# Side-chain replacements in a minibinder against PemK

Our target was the growth inhibitor PemK from Bacillales.

Target sequence: MENNKVNMRKTPTESEYQLWVQKMTKYAKKEKSMMEFPKRGDIWTLDFGQGVGSEMRGTRPVVVLSSSLTNEKTNTLLVLPITKHSGTEESERNTDFIFHLPLTPDLLKWGGDKVEGVVKTETIYTKSRGRIGKRIGRLNDEGINKVSELVSRVLHVREPISPDDDMKKMVEKAERRREAKQTRLPYKKNEL

Starting binder: SDLEEEFEKFYKKFMKRFSKYMTKKQKKEMRKALKEIFKLFVIDSGSGDEEEGIEEFKRVLERLMKEFEEFLKEINRRRRRR

Every structure and effect described here came from prediction, and none was measured.

## E29R

We began with E29R, in the binder's second helix, and predicted binding worsened. The glutamate had rested against target Y17 and hydrogen-bonded to Q18, though it also lay near the like-charged E14. On paper, arginine could have turned that repulsion into attraction, but the mutant had no reliable pose. Perhaps the long, positive side chain suited this spot poorly. The starting design remained the current lead.

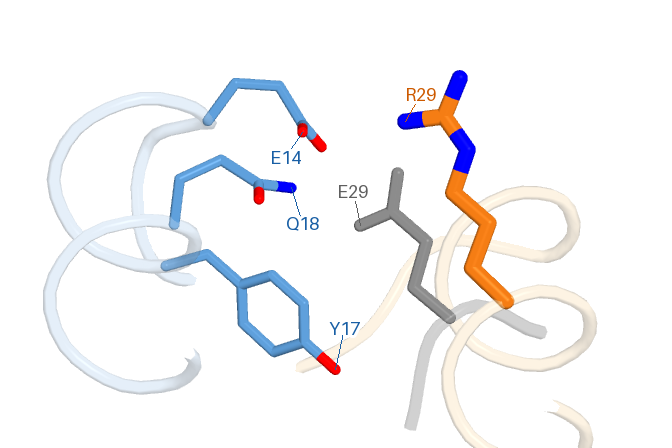
E29R on the earlier design's pose near target E14, Y17 and Q18, with the old side chain gray, the new one orange and target residues blue. Throughout, dashed lines are the polar contacts of just the one model drawn; only those that persist from model to model count as bonds in the text.

## F41W/N76S

Next, the binder was altered by F41W/N76S, and its predicted grip stayed about as it was. In the second helix, F41 had lain against target E31 and K32; the larger tryptophan kept both and reached N75. In the third helix, N76 had touched target M8, whereas serine found no steady partner. Elsewhere, binder E36 gained a salt bridge to target K29, while binder M30 and L64 lost some packing. Gains and losses may have cancelled, and we kept neither replacement.

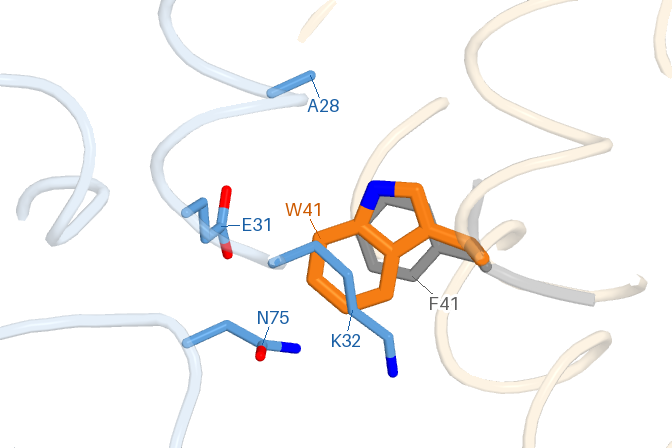
F41W, with the old binder laid onto the new pose, beside target A28, E31, K32 and N75.

## F68V

The F68V mutant was predicted to associate with the target less readily than the current lead. This third-helix phenylalanine had packed against two target aromatics, Y17 and W20. With valine, the binder could not be placed with confidence. A small, branched side chain probably could not fill the space the ring had occupied, so F68 stayed.

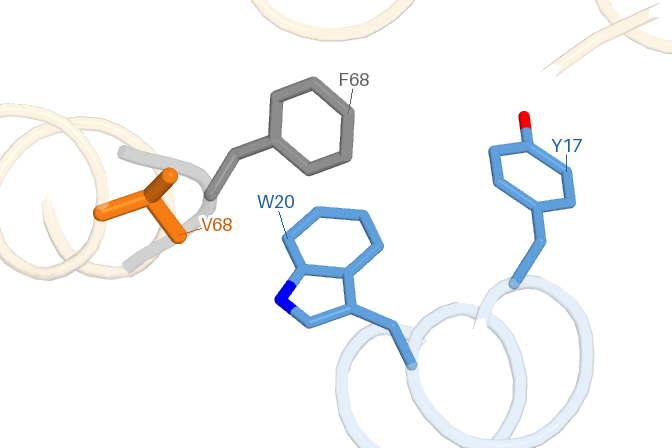
F68V on the earlier design's pose, with target Y17 and W20.

## R63F

The binder with R63F was a predicted hit comparable to the current lead. From the third helix, arginine had both packed against target Y27 and hydrogen-bonded to it. Phenylalanine kept only the packing, which suggested that the hydrogen bond was dispensable, or that a ring made up for it. We retained R63.

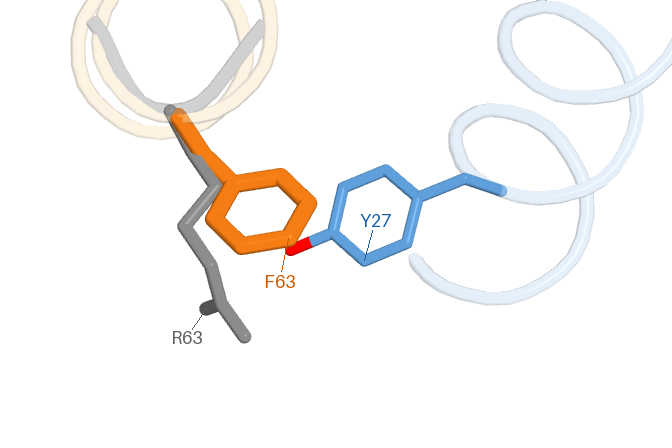
R63F beside target Y27, with the old binder laid onto the new pose.

## V60M/L64F

With V60M/L64F, computed binding worsened. These positions sat a turn apart on the third helix, where V60 had touched target E31, and L64 had touched M24 and Y27. The mutant gave no trustworthy pose. Enlarging both neighbors may have crowded the interface, but this mutant alone could not tell us whether either was responsible. Both were set aside.

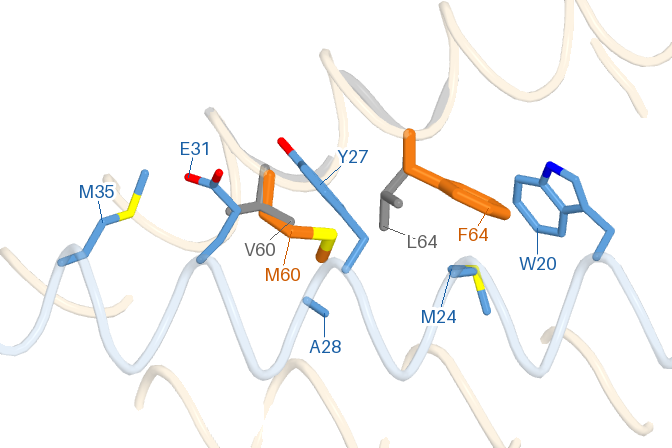
V60M/L64F on the earlier design's pose, among target W20, M24, Y27, A28, E31 and M35.

## F71H

We then altered the binder by F71H, and its modelled grip loosened. F71, further along the third helix, had nestled against target P12, E16 and W20. Histidine is also a ring, but a smaller and more polar one, and no dependable pose emerged. The likely lesson was that this patch needed a broad nonpolar face. F71 stayed.

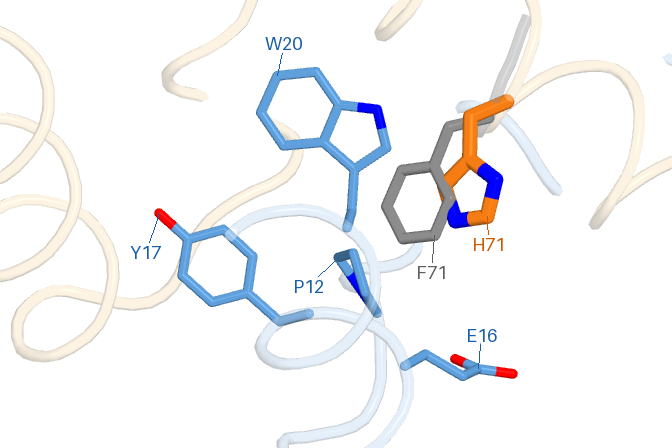
F71H on the earlier design's pose, near target P12, E16, Y17 and W20.

## V60M/R79H

The V60M/R79H mutant was expected to associate more readily than the current lead. Methionine at 60 packed against target A28, where valine had met E31. Near the end of the third helix, R79 had made a salt bridge with target E16 and a hydrogen bond to the T11 backbone; histidine instead leaned on K10.

The whole pose shifted. Binder E36, E56 and E67 formed salt bridges with target K29, K32 and R131, respectively, while binder M30 and I37 lost packing on target M24, and binder L64 left target Y27. The new charge pairing may explain the gain, though we could credit neither replacement alone. We did learn that M60 could be accommodated, which cast suspicion on L64F, or its pairing with M60, in the earlier mutant. V60M/R79H became the current lead.

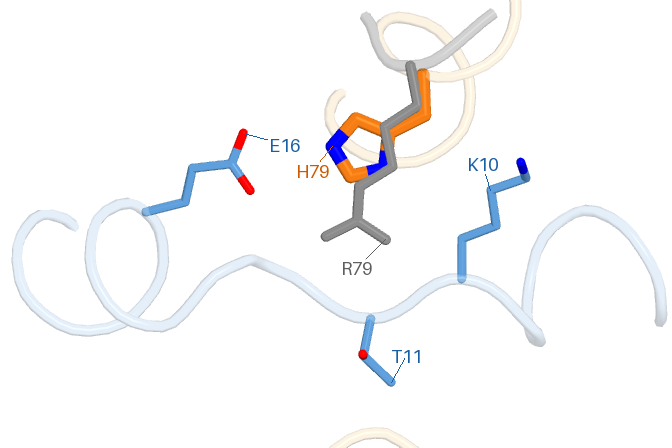
R79H, with the old binder laid onto the new pose, near target K10, T11 and E16.

## E69F

The binder with E69F was, by prediction, about as good a hit as the current lead. Neither glutamate nor phenylalanine at this third-helix position held a steady contact with the target, and binder E70 next door lost its touch on target V52. The added ring apparently had nothing to settle against, so we left it out.

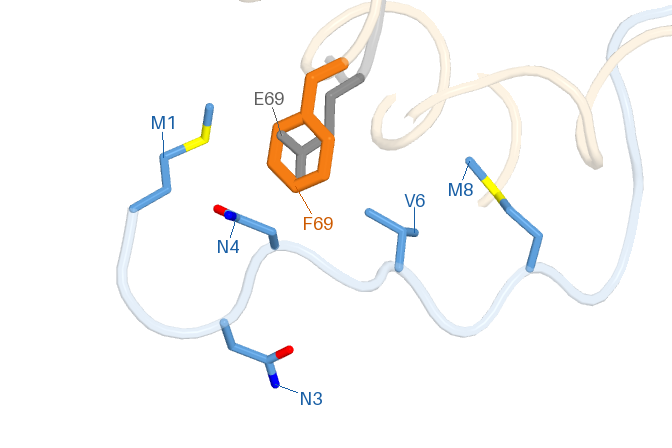
E69F, shown with target M1, N3, N4, V6 and M8.

## E29I

With E29I, predicted binding held. Isoleucine gave up the hydrogen bond to target Q18, removed the like charge near E14, and packed against Y17 and V21. Binder L64 gained contact with target W20, while binder M30 lost both its packing there and its backbone hydrogen bond to target Y17. This looked like an even trade of polar for nonpolar contact, and E29 stayed.

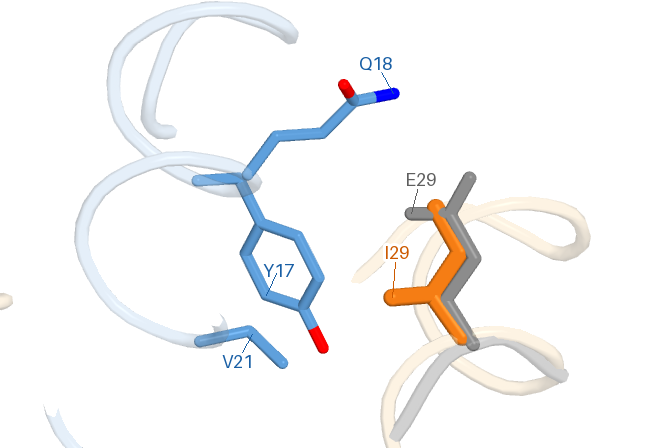
E29I, with the old binder laid onto the new pose, beside target Y17, Q18 and V21.

## E29N

The same position was altered by E29N, and the computed grip was again much as before. Asparagine rested on target Y17, without the bond to Q18 or the repulsion from E14. So acidic, nonpolar and neutral polar side chains all served here. Only arginine, tried on the starting design, had fared worse, possibly through its length or positive charge. We kept E29.

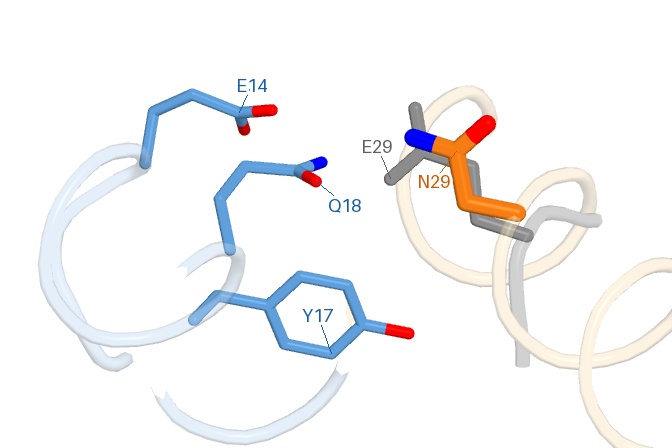
E29N, shown with target E14, Y17 and Q18.

## L40H

The L40H mutant associated more readily than the current lead in the prediction. In the second helix, leucine had packed against target K29 and K32. Histidine preserved that packing and added a hydrogen bond to the K29 backbone. Binder S45, R63 and L64 also gained contact with target K32, T76 and W20, respectively, while binder M30 slipped off W20. A ring that could both lie along lysine chains and hydrogen-bond plausibly suited this polar patch better than leucine. We carried L40H forward.

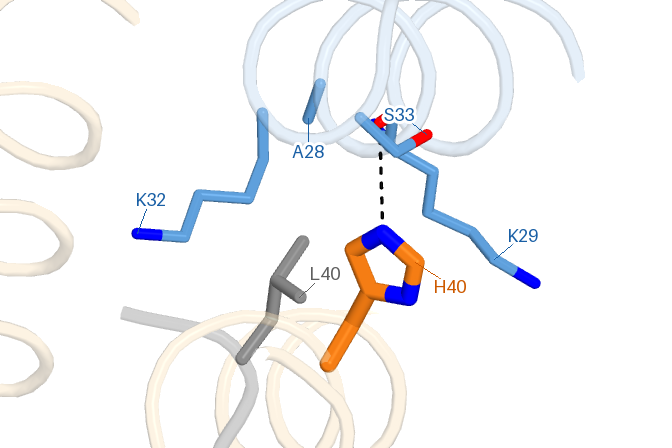
L40H, shown with target A28, K29, K32 and S33.

## L64E

The binder with L64E was a stronger predicted hit than the current lead. Leucine had packed against target W20 and M24. Glutamate kept only M24 and came close to the like-charged target E31, so its own contacts did not explain the gain.

The surroundings changed too. Binder L34 now packed on target M24, binder R63 moved from target T76 to S128, and binder E67 switched its salt bridge from target R131 to K127. That rearrangement may have been the benefit. Together with the earlier mutant containing L64F, it suggested that hydrophobic bulk was not what this position needed. L64E joined the current lead.

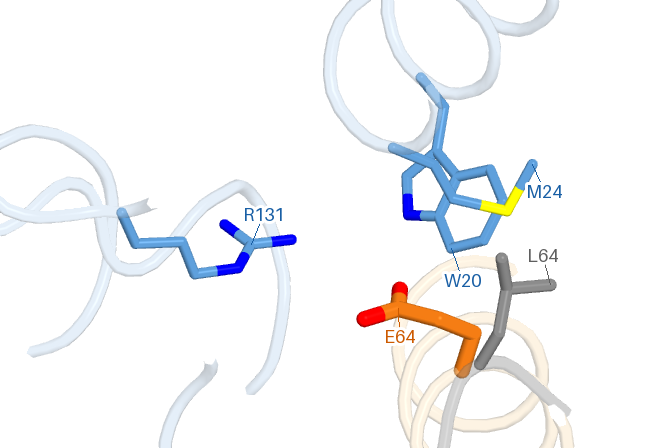
L64E, shown with target W20, M24 and R131.

## N76T

With N76T, modelled binding worsened. Asparagine had only grazed target K10, and threonine packed against it. However, binder E29 lost its packing on target Y17, and binder R63 swung from target S128 back to T76. Serine had been tolerated here alongside F41W in an earlier background, so asparagine did not seem essential. Threonine's branched shape may have nudged the helix, though the contacts did not settle this. N76 stayed.

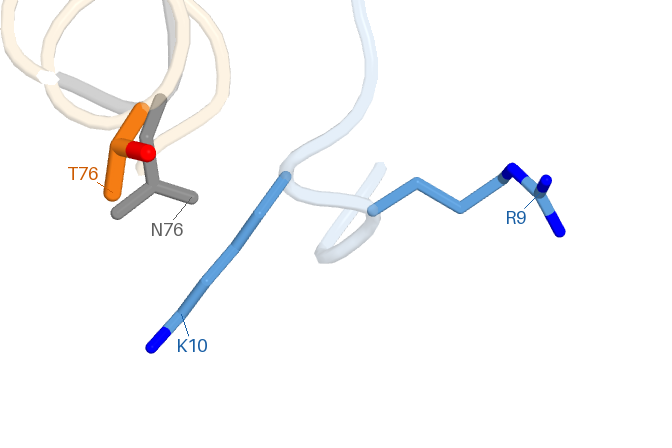
N76T, shown with target R9 and K10.

## H79Q

We altered the binder by H79Q, and its expected grip was essentially unchanged. In the current lead, histidine hydrogen-bonded to target E16; glutamine merely brushed R9 and K10. Binder E74 gained contact with target G51, while binder R78 lost its hydrogen bond to target Q50. The bond from position 79 to E16 thus appeared dispensable. We retained H79.

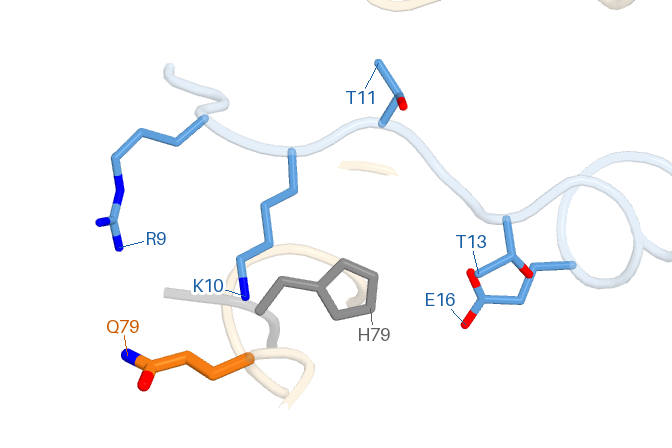
H79Q, shown with target R9, K10, T11, T13 and E16.

## I75V

The I75V mutant was predicted to associate about as readily as the current lead. In the third helix, isoleucine had packed against target P12 and E16, and the shorter valine kept only P12. Binder R78 picked up a salt bridge with target E16, perhaps compensating, while binder E70 approached the like-charged target E55. We kept I75.

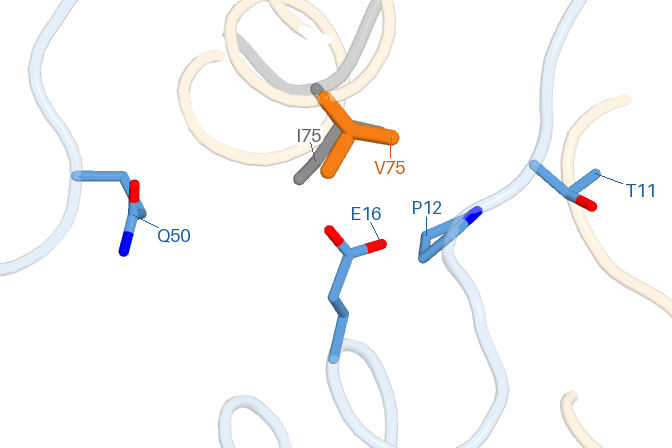
I75V, shown with target T11, P12, E16 and Q50.

## The final design

The best design overall carried L40H/V60M/L64E/R79H. Its predicted binding was far better than that of the starting binder, and its interface was modelled with confidence.

Final binder: SDLEEEFEKFYKKFMKRFSKYMTKKQKKEMRKALKEIFKHFVIDSGSGDEEEGIEEFKRMLEREMKEFEEFLKEINRRHRRR

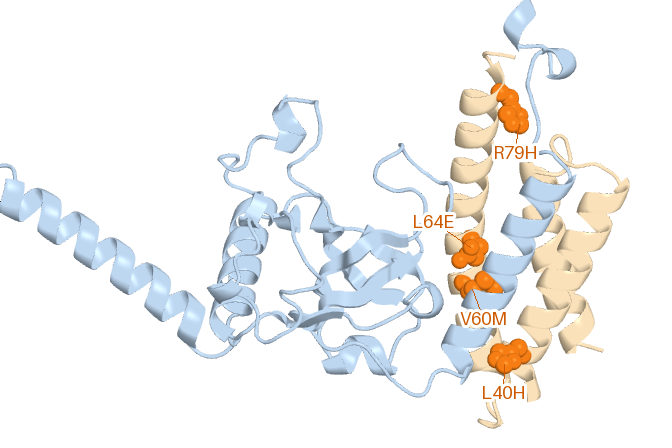
The whole final complex, with the target pale blue, the binder pale orange and the side chains that differ from the start as orange spheres.

## What this target wanted

The predictions favored large aromatics at binder positions 68 and 71, covering target Y17, W20 and P12. Around them, binder M30, L34, I37, F41 and M60 packed along the helical target surface from Y17 to K32, while binder L72 and I75 covered target P12.

Beyond that core, the predictions favored polar partners. Histidine at binder position 40 both packed and hydrogen-bonded, and binder E36, E56, E67 and E74 paired with target K29, K32, K127 and R57, respectively, although those glutamates were never replaced. Glutamate beat leucine at 64, for reasons that remained uncertain, and M60 and H79 earned their places only as a pair.

Binder positions 63, 69, 75 and 79 tolerated the single replacements that left predicted binding level, as did 29 with isoleucine or asparagine. The predictions argued against shrinking F68, making F71 more polar, placing arginine at 29 or threonine at 76, and combining F64 with M60.